# Binding the strands of 4-hydroxybenzoyl-CoA thioesterase

A face built from β-strands offers a binder little in the way of pockets. On this bacterial 4-hydroxybenzoyl-CoA thioesterase, nonpolar side chains lie among polar groups and charges, so a nanobody has to cover the former without stripping water from the latter and leaving them unpartnered. All structures and outcomes here are computed, and any statement about binding is a prediction from a modelled interface, not a measurement.

Target sequence: MFKINMQVRDYECDLQGIVNNAVYMNYLEHARHEFLLDNNVNFVELSQQGIDLVVVKAEIEFKKSLKPADKFYVTILAKLDGRVRMKFIQNIFLEDGTLIVSATITGVVTKNGRPIKPNLGFL

Starting nanobody: QVQLQESGGGLVQAGGSLRLSCAASGSLSDFRWMGWYRQAPGKQRELVAVIHEDVTDYADSVKGRFTISRDNAKNTVYLQMDSLRPEDTAVYYCNAIGRSRPADQYWGQGTQVTVSS

Predicted complex (target, then binder):
């Protein structure tokens, strides 16, 4: 199962001592990058060939806040969504399994800006 | 209020099999995430298997031995556990995350699995 452990950095928190909502998008994106690498898909290299993963929709629900030094993990399930889209089912949990964020991220793989069928090997 | 009830735990010898069931009080279509966790004495709760619609995934320690599945007609999620090892001994919990806004998290009360050598 793909799961990446992370910890809140001090600079990610606002003056109220909690993680800013925008930072959760960065956690989700980092997890997707690592997930793809774990499946032998490197978009840094593919981008040099004109192949990019473009996020076209993000559905995010914030259930609870993370605080300084909190340890958490991000999970990912990936599936095809029609002919050219793929979905990433992502959750952020505290180490004890408490749900922090529930998210569904929809992406399109493009070749030179044109949508193509995802052929990533693991779907 | 959603309720999850696990069953099928018990004592089994190493190499044996068990099938756990998680019966939901409502439709499985109300959940975007269902899964099994386990907690051995003195350890943190560990995510074991997950299912979203027809997509499944497993912890590395159980891949090839455990299978998660669902039966929408019975509102039940299963964990088929084959080739059991003593280290699989734990309380197994069913978990679900709803599709509604807000997406609430639900837990069962757990079922004990004990694998003897």
């Amino acid at each position: 199962m793909f799961k990446i452990n992370m910890q809140v950095r001090d600079y990610e928190c606002d003056l109220q001592g909690i993680v800013n909502n925008a930072v959760y998008m960065n956690y989700l994106e980092h997890a997707r990058h690592e997930f793809l690498l774990d499946n032998n898909v490197n978009f840094v290299e593919l981008s040099q060939q004109g192949i990019d993963l473009v996020v076209v929709k993000a559905e995010i629900e914030f259930k609870k806040s993370l605080k300084p030094a909190d340890k958490f993990y991000v999970t990912i399930l990936a599936k095809l969504d029609g002919r050219v889209r793929m979905k990433f089912i992502q959750n952020i949990f505290l180490e004890d399994g408490t749900l922090i964020v529930s998210a569904t991220i929809t992406g399109v793989v493009t070749k030179n800006g044109r949508p193509i069928k995802p052929n990533l090997g693991f779907l | 209020q959603v309720q999850l009830q696990e069953s099928g735990g018990g004592l089994v010898q190493a190499g044996g099999s068990l099938r756990l069931s998680c019966a939901a009080s409502g439709s499985l279509s109300d959940f975007r995430w269902m899964g099994w966790y386990r907690q051995a004495p003195g350890k943190q709760r560990e995510l074991v298997a997950v299912i979203h619609e027809d997509v499944t995934d497993y912890a590395d320690s159980v891949k090839g031995r455990f299978t998660i599945s669902r039966d929408n007609a019975k509102n039940t999620v299963y964990l088929q556990m084959d080739s059991l090892r003593p280290e699989d001994t734990a309380v197994y919990y069913c978990n679900a995350i709803g599709r509604s806004r807000p997406a609430d998290q639900y837990w069962g009360q757990g079922t004990q699995v004990t694998v003897s050598s």

Residues are numbered sequentially along each chain, not by an antibody scheme. Substitutions always refer to the binder, and each variant is built on and compared with the current lead, initially the starting nanobody.

## The target's N-terminus and nonpolar patch

D57I with Y58L, both in CDR2, gives a large predicted loss. In the current lead, D57 rests against target M1 and L77, while Y58 forms a backbone-to-backbone hydrogen bond with M1. The variant cannot be placed reliably on the target. Leucine could make the same backbone bond, so side-chain shape or the missing charge may be responsible.

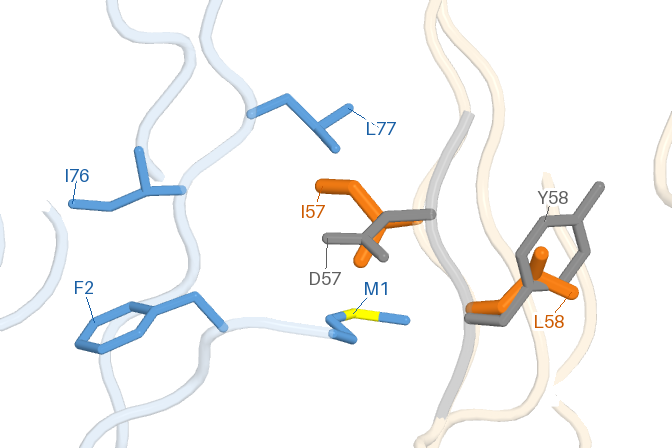
D57I and Y58L overlaid on the earlier pose near target M1, F2 and L77, with old side chains gray, new ones orange and target residues blue. The close-ups each come from a single predicted structure, whose polar contacts are dashed; the text follows the consensus of the predictions, so the two can differ.

With W33G and Y58F, predicted binding is much weaker. The indole of W33 in CDR1 covers target T75, L77, N91 and F93, and the variant has no dependable docked position. Glycine removes that whole ring, whereas Y58F removes only a hydroxyl. W33G is thus the likelier cause, though neither is tested alone.

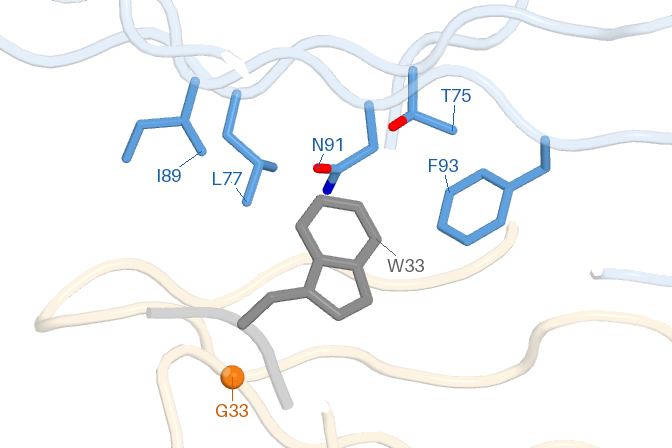
W33G beside target T75, L77, N91 and F93.

The pair H52A and I97T is far inferior by the score. H52 in CDR2 lies against target I89, and I97 in CDR3 against target F93 and L99. The variant's orientation is uncertain, but both substitutions plausibly uncover nonpolar surface: alanine is short, and threonine brings a hydroxyl into a greasy neighborhood.

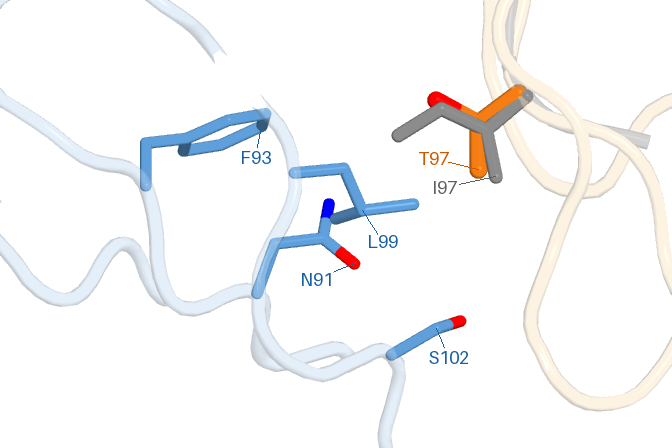
I97T overlaid on the earlier pose near target N91, F93 and L99.

## CDR3 beside the target's E61

S100I together with P102N yields a predicted gain. The binder's S100 only grazes target E61, and its P102 grazes E61 and K63. Afterward, I100 sits against target S102, while N102 remains at the fringe of E61. The larger nonpolar side chain may fill space that serine leaves empty, but removing proline could also relax the loop. Both substitutions enter the current lead.

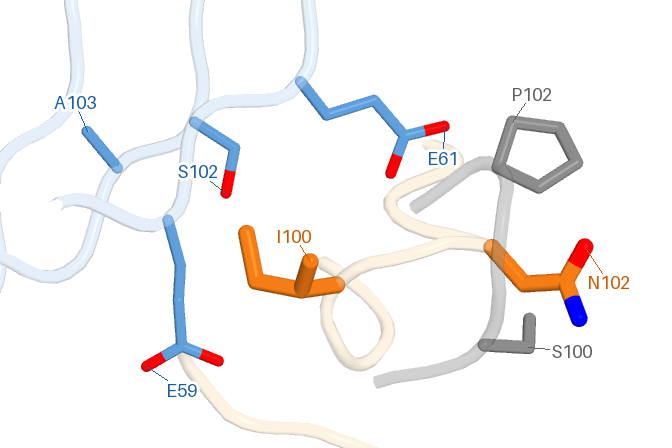
S100I and P102N near target E59, E61 and S102, with the old binder overlaid on the new pose.

## CDR2 and neighboring CDR1

V55D is computed to be strongly unfavorable. V55 nestles against target L77 and K79, and with aspartate the model finds no trustworthy arrangement. A nearby lysine might seem to invite an acid, but much of its side chain is hydrocarbon. Burying a carboxylate between that stem and a leucine probably costs more than the attraction repays.

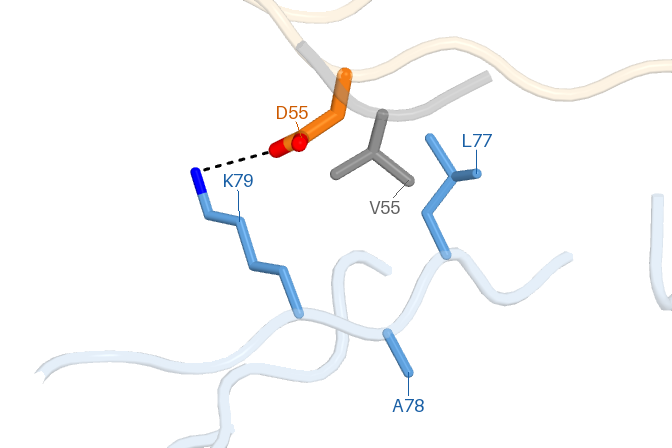
V55D beside target L77, A78 and K79.

Combining D54L and D57L brings a large predicted loss. In the current lead, D54 skims target K79 and D57 touches target M1; the variant's placement is unresolved. Such modest contacts do not readily explain the drop. The aspartates may shape the CDR2 turn or complement the target's nearby positive charges.

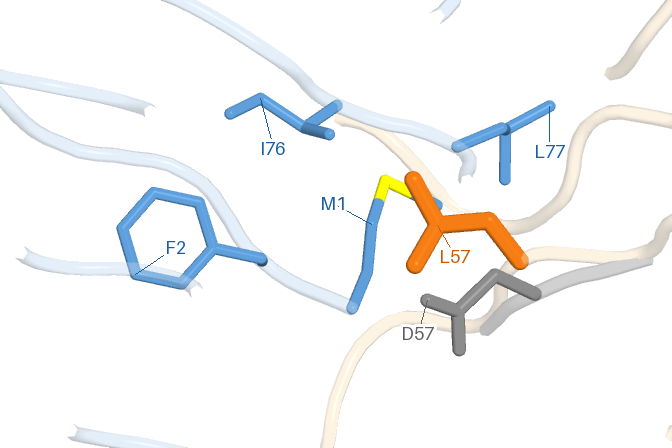
D57L overlaid on the earlier pose near target M1, F2 and L77.

R32S with H52F is inferior by the score. R32 in CDR1 hydrogen-bonds to target N91, S102 and T104 and to the backbone of target A103, whereas serine makes no lasting contact. F52 keeps histidine's contact with target I89, and binder A103 gains one with target E61. Serine may be too short to reach the polar strands, although the phenylalanine could share the blame.

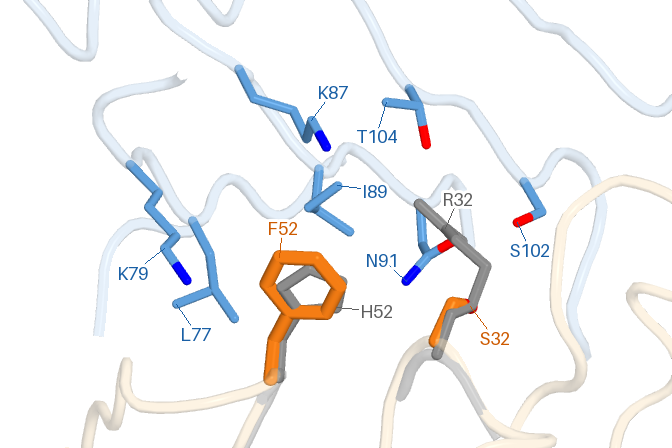
R32S and H52F near target I89, N91, S102 and T104.

V55I leaves predicted binding essentially unchanged. Valine contacts target L77 and K79, while isoleucine contacts only K79. A similar branched, nonpolar side chain seems to be tolerated, but the extra carbon brings no evident benefit, and the current lead keeps valine.

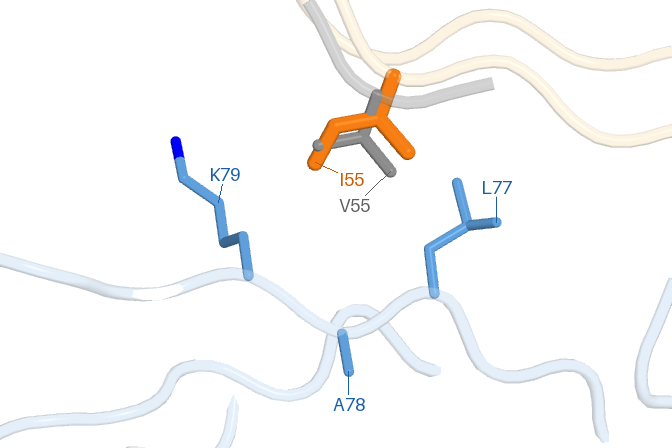
V55I beside target L77, A78 and K79.

For D54G with D57Y, predicted binding is far weaker. The light contact of D54 with target K79 and that of D57 with target M1 give way to an uncertain complex. Glycine may loosen the turn, and tyrosine may crowd the target's N-terminus. As with the leucine pair, both CDR2 charges also disappear.

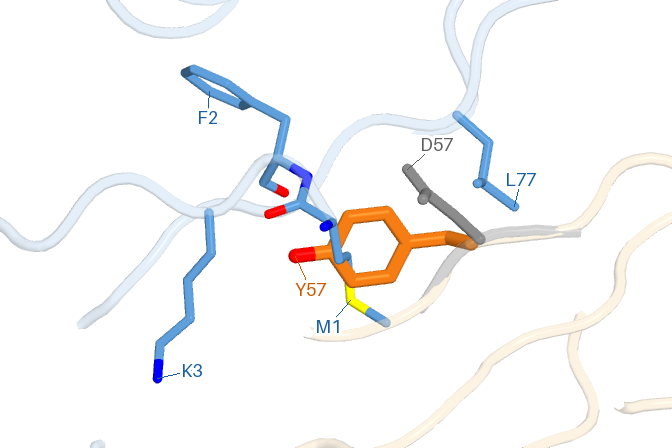
D57Y overlaid on the earlier pose near target M1, F2, K3 and L77.

## Across the strands, from L77 to K63

V55I combined with A103I in CDR3 is computed to be unfavorable. I55 here retains valine's contacts with target L77 and K79. Binder A103 makes a backbone hydrogen bond to target E61; I103 instead bonds to K63 and leans on target E61 and S102. Meanwhile W33 loses target T75 and L77, and I100 loses target S102. Since V55I alone is neutral, the bulk at position 103 probably shifts the binder out of its fit.

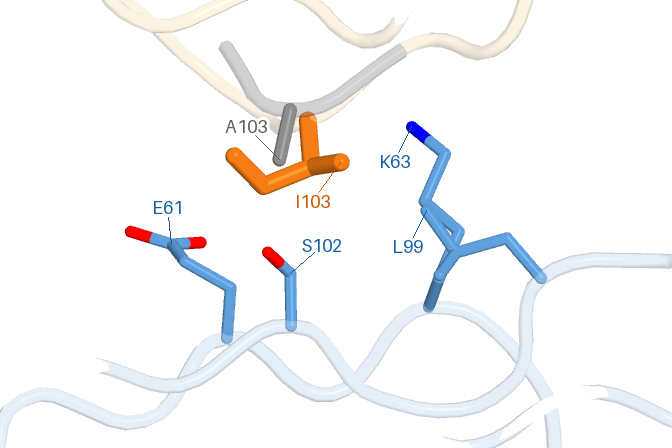
A103I beside target E61, K63, L99 and S102.

V50W with D54Q, both in CDR2, produces a large predicted loss. V50 fits against target M1 and L77, and D54 lies at the edge of target K79. No reliable complex emerges for the variant. An indole may be too large for valine's space, though the loss of the acid at 54 could matter too.

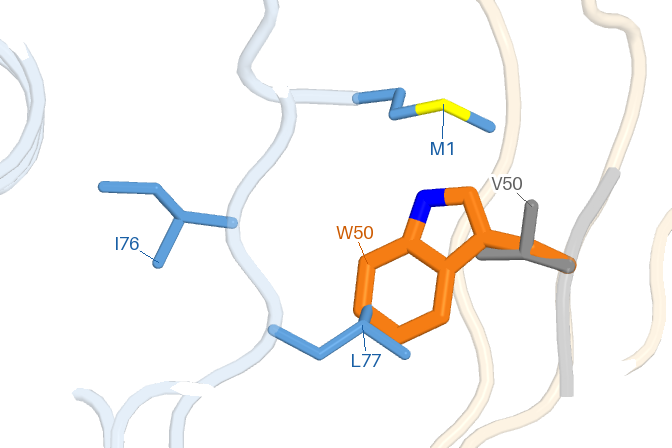
V50W overlaid on the earlier pose near target M1, I76 and L77.

The W33M and Q105W variant is markedly inferior by the score, and its docking is uncertain. Flexible methionine is probably a poor stand-in for the flat W33 ring over target T75, L77, N91 and F93. In CDR3, Q105 hydrogen-bonds to the backbone of target G97 and L99 and rests on L99, an arrangement that tryptophan is unlikely to reproduce. Either change could account for the result.

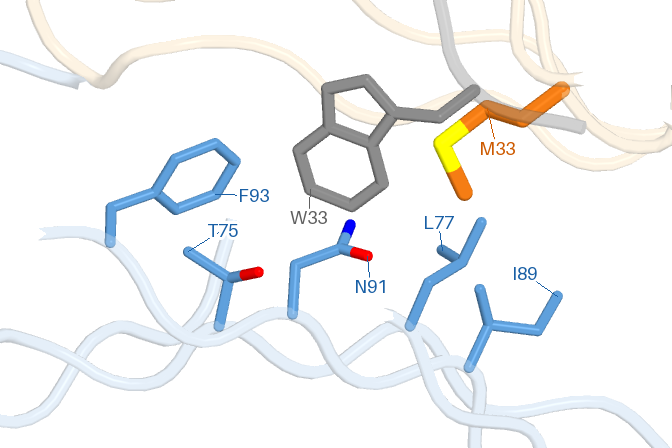
W33M beside target T75, L77, N91 and F93.

D104Y in CDR3 makes predicted binding weaker. D104 forms a salt bridge with target K63, which tyrosine merely brushes. Because this substitution is made alone, the inference is fairly direct: an aromatic ring does not make up for the lost charge pair.

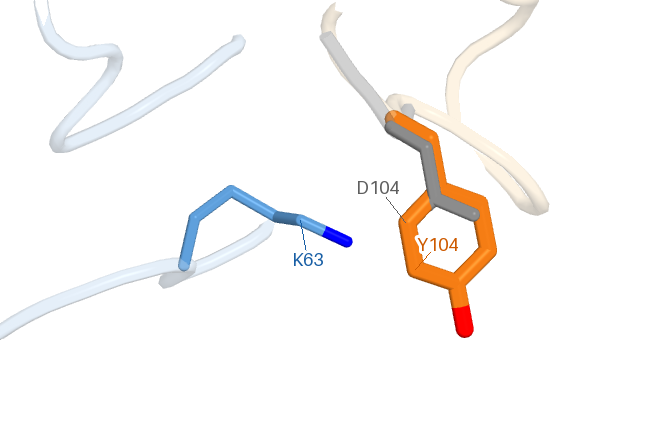
D104Y beside target K63.

V55Y with I97V is computed to be highly unfavorable. V55 contacts target L77 and K79, and I97 contacts target F93 and L99, but the variant cannot be positioned with confidence. Tyrosine may overfill one site while valine underfills the other, and their effects cannot be separated.

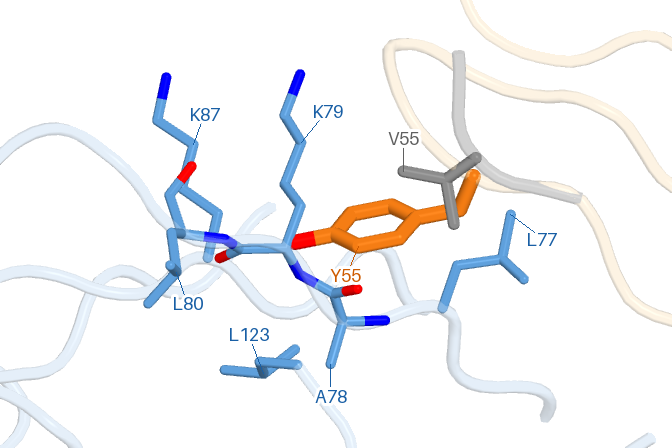
V55Y overlaid on the earlier pose near target L77, K79 and K87.

## Around the target's S102 and E61

R32Q with T56Q is superior by the score. Of arginine's hydrogen bonds to target N91, S102, A103 and T104, glutamine keeps only the one to S102. Position 56 in CDR2 makes no persistent contact before or after. Binder A103 settles against target E61, while W33 loses target L77.

These contacts do not explain the gain, and it cannot be assigned to either substitution. Glutamine may reach the strand, unlike serine, while avoiding the cost of partly burying arginine's charge. The current lead takes both substitutions.

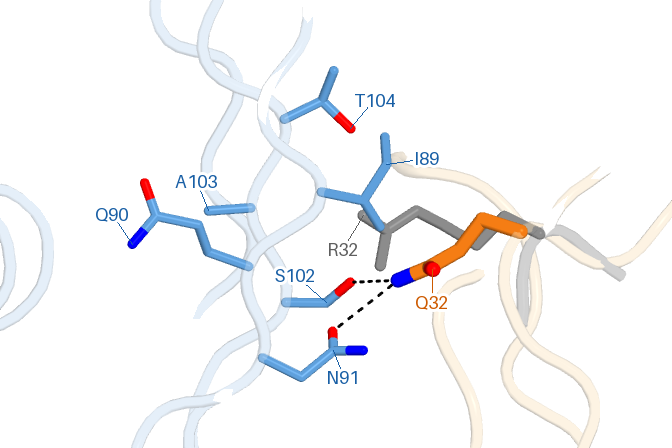
R32Q beside target N91, S102, A103 and T104.

Introducing I100H and R101H into CDR3 results in a predicted loss. I100 by now lies against target E59, S102 and A103, and R101 makes a backbone hydrogen bond to target E61. Both histidines only skim E61, with H101 also near K63. Binder N102 loses its backbone bond to E61, although Q32 gains contact with target I89. Losing the snug fit of isoleucine is a plausible cause, but it is not isolated.

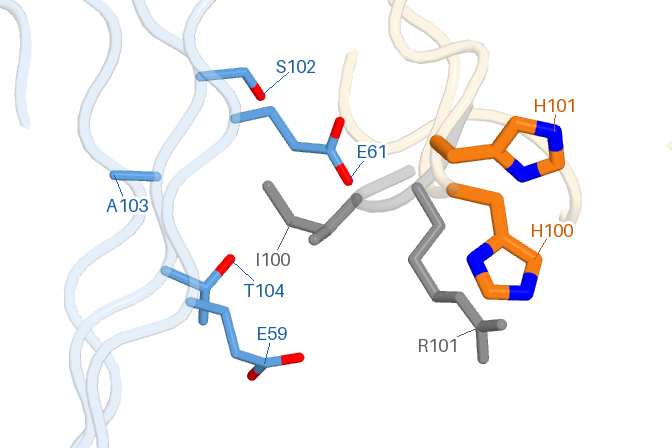
I100H and R101H near target E59, E61, S102 and A103.

R101P is computed to be favorable. Proline gives up the backbone hydrogen bond of R101 to target E61 and only grazes that residue. I100 also loses target S102, and binder D104 comes close to the like charge of E61. The contacts therefore offer no explanation; proline may instead stiffen CDR3 in a suitable shape. This variant becomes the current lead.

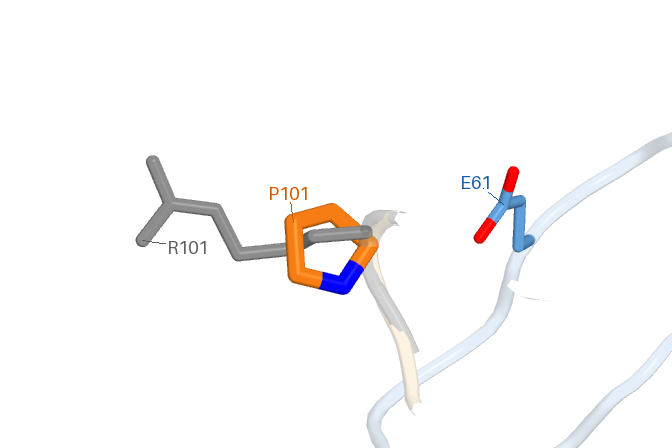
R101P beside target E61.

## The resulting interface

The best design overall carries R32Q, T56Q, S100I, R101P and P102N. It is far superior to the starting nanobody by the score, although its modelled interface is only moderately certain.

Final nanobody: QVQLQESGGGLVQAGGSLRLSCAASGSLSDFQWMGWYRQAPGKQRELVAVIHEDVQDYADSVKGRFTISRDNAKNTVYLQMDSLRPEDTAVYYCNAIGRIPNADQYWGQGTQVTVSS

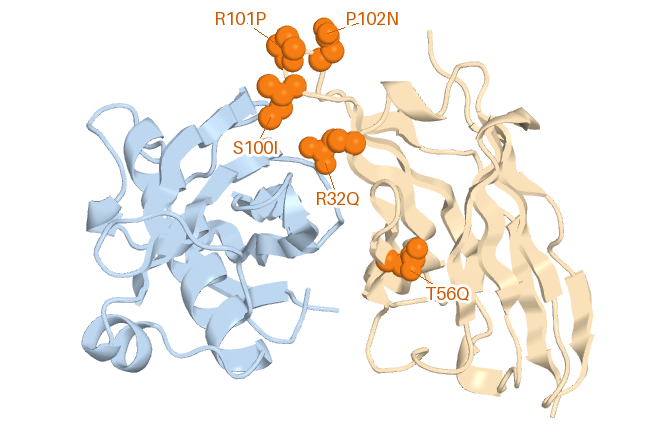
The final complex, with the target pale blue, the binder pale orange and side chains that differ from the start as orange spheres.

## What this target asks of a binder

The predictions favor closely fitted cover for the nonpolar patch. Binder W33 supplies a broad ring over target T75, N91 and F93, with I97 against F93 and L99, and H52 against I89. Compact nonpolar side chains suit positions 50 and 55, beside target L77, and framework L47 helps cover M1.

Around this patch, the models favor acids facing lysines: binder E53 with target K79 and K87, D54 with K79, and D104 with K63. Binder D57 and Y58 hydrogen-bond to the target's N-terminal backbone, Q105 to the backbone of G97 and L99, and Q32 to S102. In CDR3, the preferred combination has I100 against target E59, I60 and A103, proline at 101, and N102 and a small A103 bonding through their backbones to target E61.

The predictions disfavor a charge at 55, added bulk at 103 and tyrosine in place of D104. On the less direct evidence of paired substitutions, they also argue against shrinking W33 or I97, putting large rings at 50, 55 or 105, and replacing the CDR2 aspartates.